# Fitting a minibinder to a bacterial tetratricopeptide repeat protein

The binder covers a mixed surface on its target, a bacterial tetratricopeptide repeat protein. Strands and loops present small hydrophobic residues among glutamates, while neighbouring helices offer aromatic rings and charged side chains.

Target sequence: MNDRPYATAHLSELDSVPVTESLVWRPVRRRFGIEAFGVNAYTAANAGDEIVEDHTEETYLHQELYFVVQGHAKFTVGGEEVDAPAGTFVFIRDPATRRHAVATEPGSTVLAMGGRPGEPFQESAWEYSLAANAHVKARDYERALEVMNEGLDRHPDNGSLLYNTACFEAAAGRRDDALAHLRRAFEVDPRTRGWAETDSDLDSIRDDPEFPGRPEA

Starting binder: SSEALIEEFARRVMFNIFQPPLGPGDVEPADLLEEMEEEGVTPQDVIDRRAKDSPEDRAFLEDFFRLMR

In silico complex, binder last:
Amino acid sequence: MNDRPYATAHLSELDSVPVTESLVWRPVRRRFGIEAFGVNAYTAANAGDEIVEDHTEETYLHQELYFVVQGHAKFTVGGEEVDAPAGTFVFIRDPATRRHAVATEPGSTVLAMGGRPGEPFQESAWEYSLAANAHVKARDYERALEVMNEGLDRHPDNGSLLYNTACFEAAAGRRDDALAHLRRAFEVDPRTRGWAETDSDLDSIRDDPEFPGRPEA
Amino acid sequence: SSEALIEEFARRVMFNIFQPPLGPGDVEPADLLEEMEEEGVTPQDVIDRRAKDSPEDRAFLEDFFRLMR
């Protein structure tokens, strides 16, 4: 029964979404359907590999808490080096503080958690496209589209999400669905029209009489 | 300079790949791609900067940009 009052997953049971040769994103938030806060894990393949990209959170004032789940990371926070073996929490109090981290052991894993104080949390629509792409590469289009539809339920007018869904549907041979989502993408986000002009992902439907283009000639 | 601009966008691309934005109002990949286009920085410029000598990293970045096209 999927209605139990709890759920569990070992780290190894989470999806492993490659983001570089040396870094894997593990979508924790989506795995459990967490709506109240952001949380995901990142595993670096080798010692020396970057595990937290150099950035700030100053645009949207997100608080971020990192936890080293396994292995060892070396953080640089505001120019100060912070040694972080497994079991270490690293809290970034000021969102404008620049931070990054490098794994010092193979397989080091960091949990990143965050959100903006005083605001309802809403996850980025991009995490659905990123997670679904792993299933597309495995040619599991049914699973990929389940992920994309979950994203569209939460972000019904996101143009990139609509566009990528259409691309995945075209690849899966779901012509009518692809055409409908592509049309909606063009309506909500004009940038997607330009993307579609040269995107080989849409070749299977490009010559369809209902392929969306300019309004009626 | 154009080299400094390419480096900045390369860093921002890697951030979006590593840690997808947590919420609305963060820099979403589509908005970043639009900014790159406005500044004359191509996906190939970013790929060449970040994955010059790594065919595997190049493939991951190509997937990212293909997904966002």
């Amino acid at each position: 029964m999927n209605d139990r009052p709890y759920a569990t997953a070992h780290l190894s049971e989470l999806d492993s979404v490659p983001v570089t040769e040396s870094l894997v994103w593990r979508p924790v938030r989506r795995r459990f359907g967490i709506e109240a806060f952001g949380v995901n894990a990142y595993t670096a393949a080798n010692a020396g590999d970057e595990i937290v990209e150099d950035h700030t959170e100053e645009t949207y004032l997100h608080q971020e808490l990192y936890f080293v789940v396994q292995g060892h990371a070396k953080f640089t926070v505001g120019g100060e080096e912070v040694d972080a073996p497994a079991g270490t929490f690293v809290f970034i109090r000021d969102p404008a503080t620049r931070r990054h981290a490098v794994a010092t052991e193979p397989g080091s894993t960091v949990l990143a958690m965050g959100g903006r104080p005083g605001e309802p949390f809403q996850e980025s629509a991009w995490e659905y496209s990123l997670a679904a792409n792993a299933h597309v590469k495995a040619r599991d289009y049914e699973r990929a589209l389940e992920v994309m539809n979950e994203g569209l339920d939460r972000h019904p007018d996101n143009g990139s999400l609509l566009y990528n869904t259409a691309c995945f549907e075209a690849a899966a041979g779901r012509r009518d669905d692809a055409l409908a989502h592509l049309r909606r993408a063009f309506e909500v986000d004009p940038r997607t029209r330009g993307w579609a002009e040269t995107d080989s992902d849409l070749d299977s439907i490009r010559d369809d009489p209902e392929f969306p283009g300019r309004p009626e000639a | 300079s154009s080299e400094a601009l390419i480096e900045e966008f390369a860093r921002r691309v890697m951030f979006n790949i590593f840690q997808p934005p947590l919420g609305p109002g963060d820099v979403e990949p589509a908005d970043l791609l639009e900014e790159m286009e406005e500044e004359g920085v191509t996906p190939q410029d970013v790929i060449d900067r970040r994955a010059k000598d790594s065919p595997e990293d190049r493939a991951f970045l190509e997937d990212f940009f293909r997904l966002m096209r």

All structures and binding outcomes here are computed from modelled complexes rather than measured. Mutations are always in the binder, and each round starts from the best design so far, called the working design.

## Round 1: phenylalanine 15 to asparagine, asparagine 16 to isoleucine, alanine 30 to aspartate, aspartate 57 to serine

What do these mutations across helices 1, 2 and 4 do?

Result: The variant is a poorer predicted binder. Asp30 forms a salt bridge with target Arg191, but lies near the like-charged target Asp189 and loses alanine's packing against target Trp195. The pose also shifts, and no single mutation can be blamed.

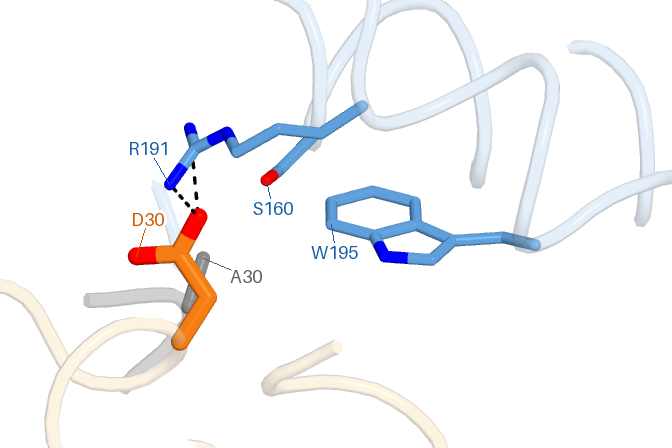
Alanine 30 (gray) to aspartate (orange), with target Ser160, Arg191 and Trp195 (blue). These views use one predicted model apiece and draw its polar contacts as dashes; the text counts only contacts that most of the models share.

## Round 2: glutamine 19 to asparagine

Does shortening this loop amide matter?

Result: It is predicted to be deleterious. Both side chains only graze the target. Gly25 loses its backbone hydrogen bond to target Tyr60 while Asp26 gains a salt bridge to target Arg116, leaving the cause unclear.

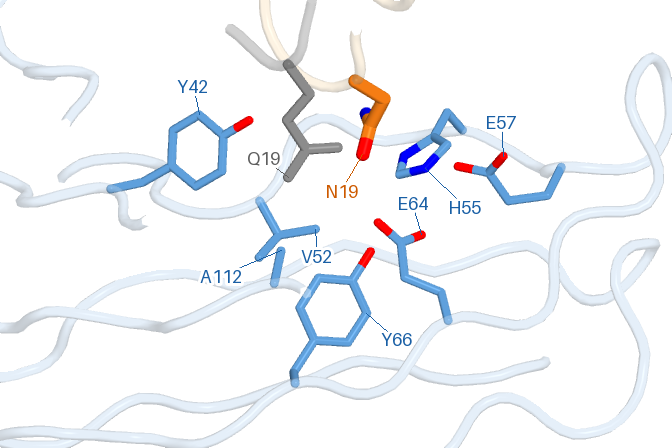
Glutamine 19 to asparagine, with target Tyr42, His55 and Glu64.

## Round 3: phenylalanine 18 to methionine, proline 21 to glycine, glutamate 56 to lysine, phenylalanine 60 to leucine

What follows from removing three rings and reversing a charge?

Result: This is a better predicted binder and becomes the working design. Gly21 hydrogen bonds backbone to backbone with target Val39, and Met18's backbone bonds to target Tyr42. Lys56 removes a likely repulsion from target Glu21, while Leu60 still rests against target Pro18 and Thr20.

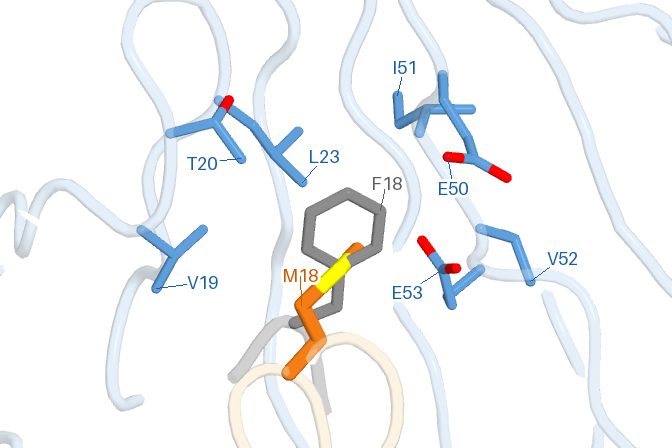
Phenylalanine 18 to methionine, with target Thr20, Leu23 and Glu53.

## Round 4: lysine 56 to glutamate

What if this helix 4 position alone reverts?

Result: The reversal is predicted to be severely damaging. Lys56 lies against target Glu21, so charge repulsion is a plausible cause, but the variant cannot be placed reliably and its contacts are unknown.

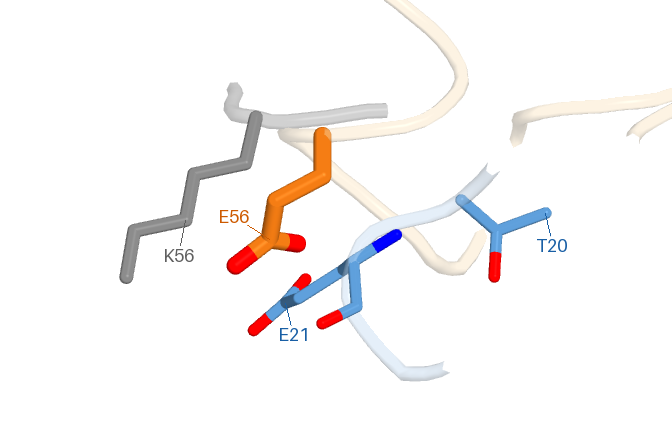
Lysine 56 to glutamate, overlaid on the earlier pose, with target Thr20 and Glu21.

## Round 5: arginine 11 to asparagine, methionine 18 to asparagine, glutamine 19 to isoleucine, serine 54 to histidine

How do these helix 1 and loop mutations fare?

Result: Together they are predicted to be deleterious. Asn18 hydrogen bonds to target Glu53 but gives up packing against target Leu23. Arg11's salt bridge to target Asp54 and Gln19's hydrogen bond to target His55 also disappear.

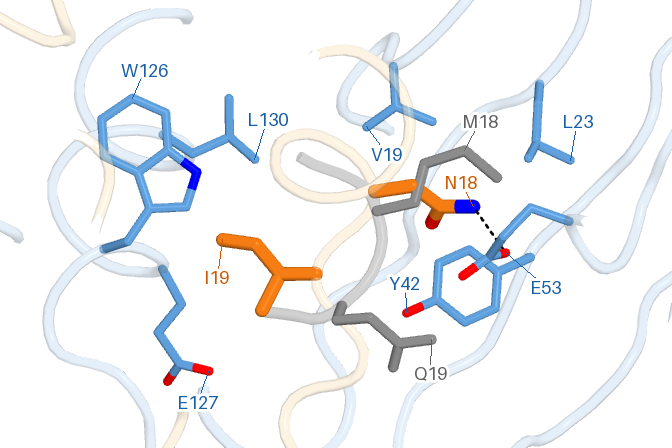
Methionine 18 to asparagine and glutamine 19 to isoleucine, with target Leu23, Tyr42 and Glu53.

## Round 6: leucine 67 to tyrosine

How does an aromatic ring suit the end of helix 4?

Result: It gives a far poorer predicted binder. Leucine nestles among target Trp126, Asn133 and Phe168, its backbone bonded to target Asn164. Tyrosine meets target Asp201 instead, suggesting that the larger ring does not fit there.

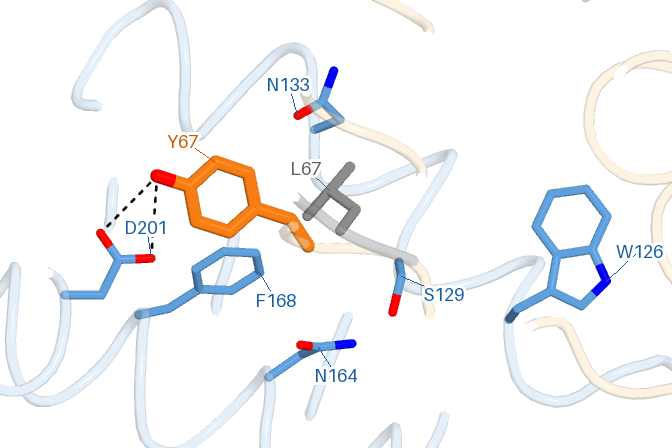
Leucine 67 to tyrosine, with target Trp126, Phe168 and Asp201.

## Round 7: glycine 23 to alanine

What does an extra methyl group do in the loop?

Result: It is predicted to be neutral, and the working design keeps glycine. New packing against target His62 may be offset by losses elsewhere, including Pro20's contact with target Trp126.

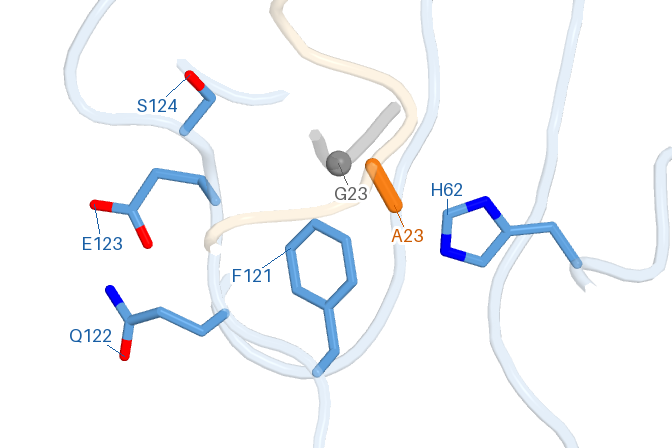
Glycine 23 to alanine, with target His62, Phe121 and Gln122.

## Round 8: leucine 67 to glutamine

How does a polar side chain of similar size compare?

Result: Glutamine is predicted to be strongly deleterious. It only brushes target Trp126 and Asn164. Taken with tyrosine, this suggests that the largely aromatic patch prefers a compact, nonpolar partner.

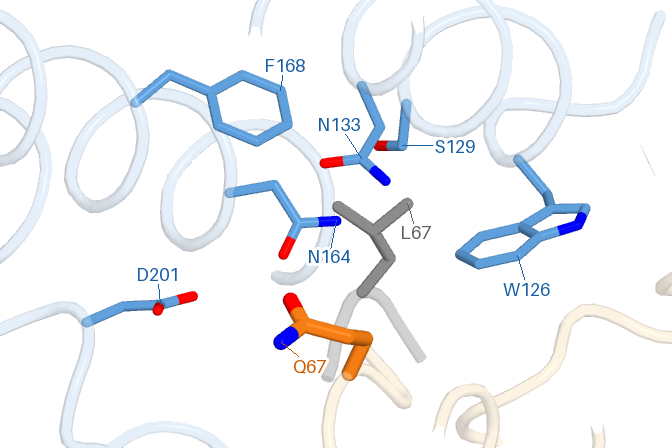
Leucine 67 to glutamine, with target Trp126, Asn164 and Phe168.

## Round 9: isoleucine 17 to valine, glycine 21 to histidine, leucine 22 to threonine, aspartate 26 to tryptophan

What comes of reshaping the loop and the helix before it?

Result: A poorer predicted binder emerges. His21 bonds to target Glu64 but loses the backbone pairing with target Val39, and Thr22 loses leucine's packing along the target strands. Val17 and Trp26 reach target Trp126, apparently without compensating.

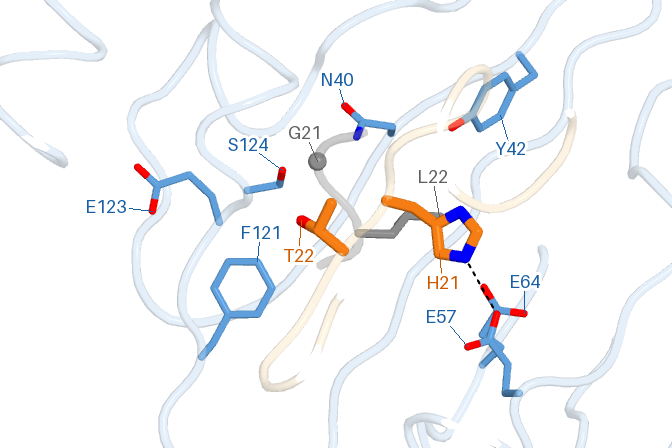
Leucine 22 to threonine and glycine 21 to histidine, with target Asn40, Glu64 and Phe121.

## Round 10: methionine 18 to phenylalanine, arginine 50 to lysine, leucine 60 to glycine, arginine 66 to asparagine

How does the design respond to these helical mutations?

Result: The set is predicted to be damaging. Phe18 touches target Val19 but lacks the backbone bond to target Tyr42. Gly60 gives up packing against target Pro18 and Thr20, and may also loosen helix 4.

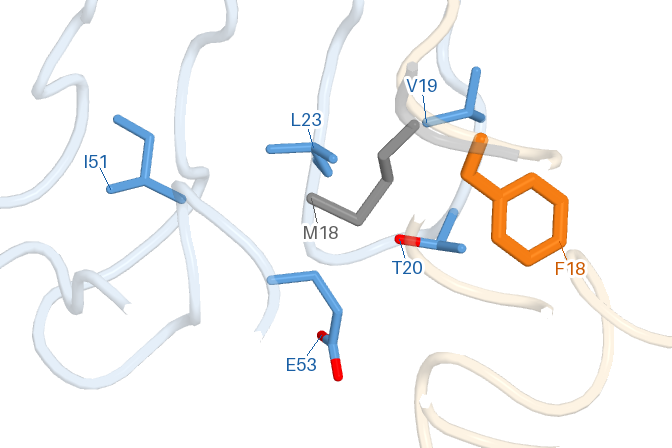
Methionine 18 to phenylalanine, with target Val19, Leu23 and Glu53.

## Round 11: arginine 69 to phenylalanine

What if the binder ends in an aromatic residue?

Result: The variant is a much poorer predicted binder. Phe69 keeps contact with target Trp195 and adds a backbone bond to target Tyr163, so local contacts do not explain the drop. Losing a positive charge near target Asp199 may matter, as may contacts lost at Met18 and Pro20.

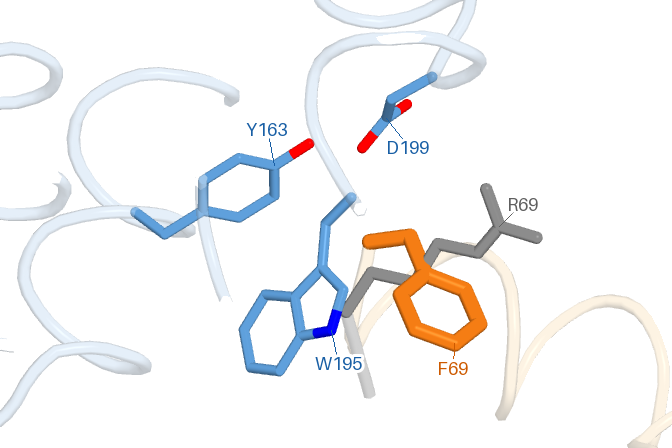
Arginine 69 to phenylalanine, with target Tyr163, Trp195 and Asp199.

## Round 12: phenylalanine 15 to tyrosine, aspartate 26 to threonine, leucine 60 to lysine, arginine 66 to glutamine

What do these polar replacements do?

Result: They are predicted to be deleterious. That is despite new hydrogen bonds from Tyr15 to target His55 and Glu64, Thr26 to target Ser124, and Gln66 to target Asp199 and Asp201. One possible cost is Lys60's charge beside nonpolar target Pro18 and Val19.

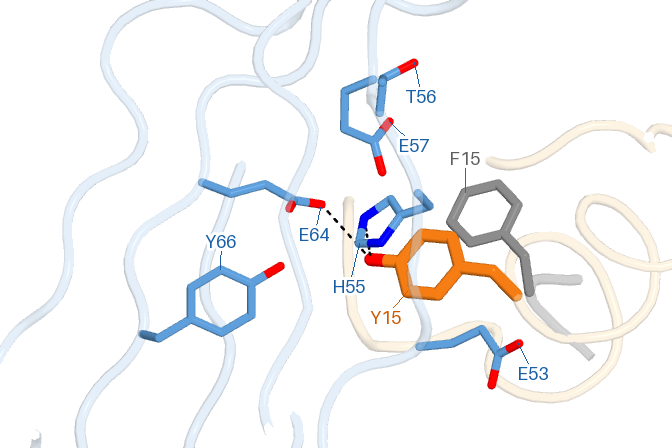
Phenylalanine 15 to tyrosine, with target Glu53, His55 and Glu64.

## Round 13: phenylalanine 64 to tyrosine

Does a hydroxyl on this helix 4 ring matter?

Result: It is predicted to be damaging. The ring leaves target Val19 and Leu130 for target Trp126, perhaps because a hydroxyl suits those aliphatic neighbours poorly.

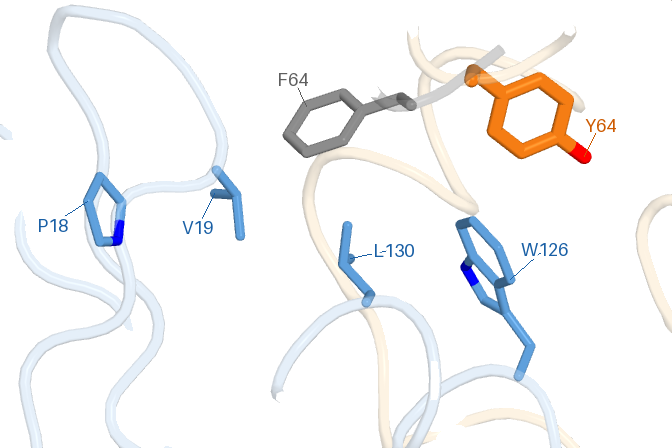
Phenylalanine 64 to tyrosine, with target Val19, Trp126 and Leu130.

## Round 14: glycine 21 to glutamate

What happens when this loop position becomes acidic?

Result: The mutation is predicted to be highly deleterious. The binder adopts a different pose, and residue 21 loses its backbone bond to target Val39 without finding a lasting replacement. Proline and histidine also lack that bond, suggesting that it needs glycine's small size or flexibility.

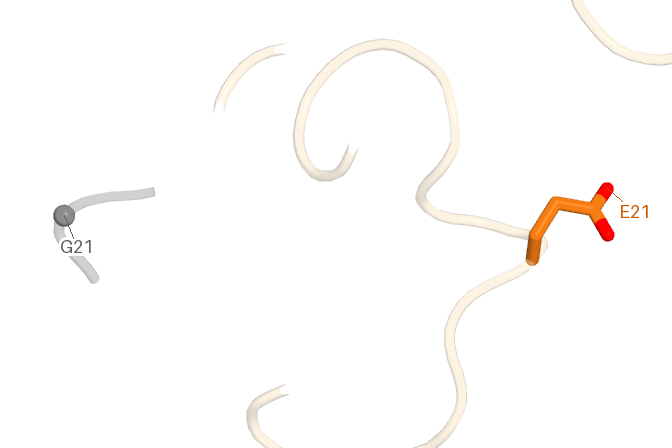
Glycine 21 to glutamate, with the earlier binder overlaid on the new pose.

## Round 15: phenylalanine 15 to glycine, asparagine 16 to phenylalanine, methionine 18 to valine, leucine 60 to phenylalanine

What does redistributing bulk in helices 1 and 4 do?

Result: It yields a poorer predicted binder. Phe16 gains a backbone bond to target Trp126 and Phe60 packs more broadly. These gains may be outweighed as Gly15 loses contact with target His55 and Val18 loses the backbone bond to target Tyr42.

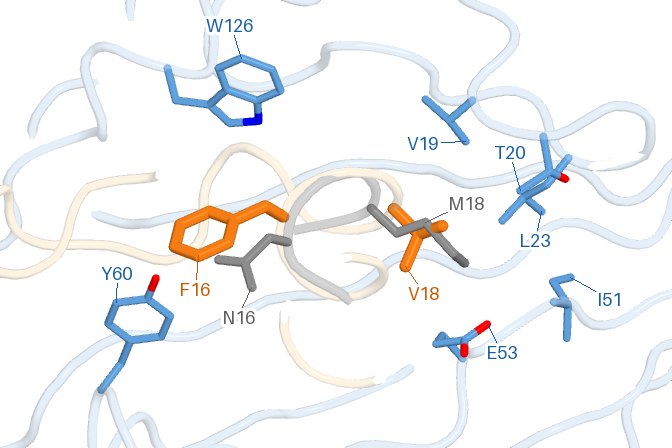
Methionine 18 to valine and asparagine 16 to phenylalanine, with target Val19, Leu23 and Trp126.

## Round 16: phenylalanine 15 to histidine

How does a smaller, polar ring fare in helix 1?

Result: Histidine is predicted to be advantageous and joins the working design. It still lies against target His55, and Met18 gains packing against target Tyr42. The contacts change little, but a polar ring may better suit nearby target Glu53 and Glu57.

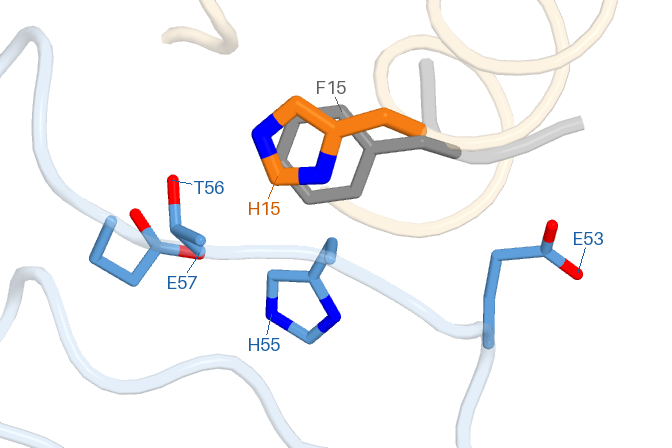
Phenylalanine 15 to histidine, with target Glu53, His55 and Glu57.

## Round 17: asparagine 16 to phenylalanine, glutamine 19 to asparagine, arginine 50 to isoleucine, serine 54 to arginine

What do these helix and loop mutations do together?

Result: The combination is predicted to be beneficial and is carried forward. Phe16 adds aromatic packing against target Trp126. Arg54 forms a salt bridge with target Glu50, while Ile50 gives up one with target Glu53. His15 moves to target Glu57 and Tyr60, and Asn19 touches the target only lightly. No mutation can be credited alone: Asn19 and Phe16 each appear in poorer variants too, so context probably matters.

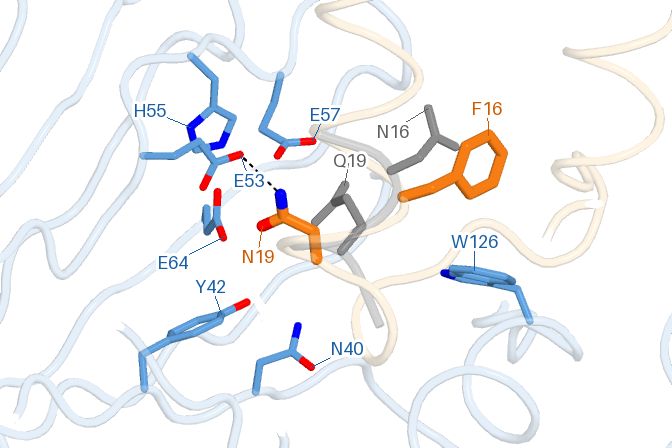
Glutamine 19 to asparagine and asparagine 16 to phenylalanine, with target Tyr42, Glu57 and Trp126.

## What this target wants from a binder

The best design combines rounds 3, 16 and 17. It is a far better predicted binder than the start, with a confidently modelled interface.

Final binder: SSEALIEEFARRVMHFIMNPGLGPGDVEPADLLEEMEEEGVTPQDVIDRIAKDRPKDRALLEDFFRLMR

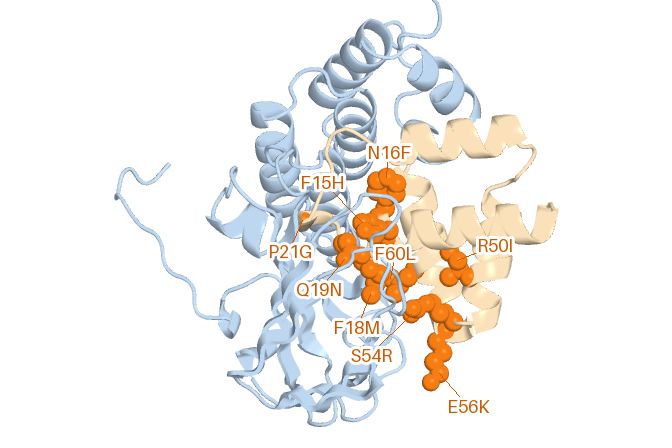
The final complex, with the target pale blue, the binder pale orange and mutated side chains as orange spheres.

Along the target's strands, the predictions favor glycine at binder position 21 for backbone pairing, flanked by nonpolar Met18 and Leu22. On helix 4 they favor compact Leu67 against target Trp126 and Phe168, Phe64 against target Val19 and Leu130, and Leu60 against target Thr20. Support for Met18, Leu22 and Leu60, as for Phe16 and Arg54, comes only from combined mutations.

Near the target's acids, they favor polar or positive partners: His15 by target Glu57, Lys56 by target Glu21, and Arg69, which in the final complex forms salt bridges with target Asp199 and Asp201. They disfavor glutamate at binder positions 21 and 56, tyrosine at 64, bulky or polar replacements at 67, and phenylalanine at 69.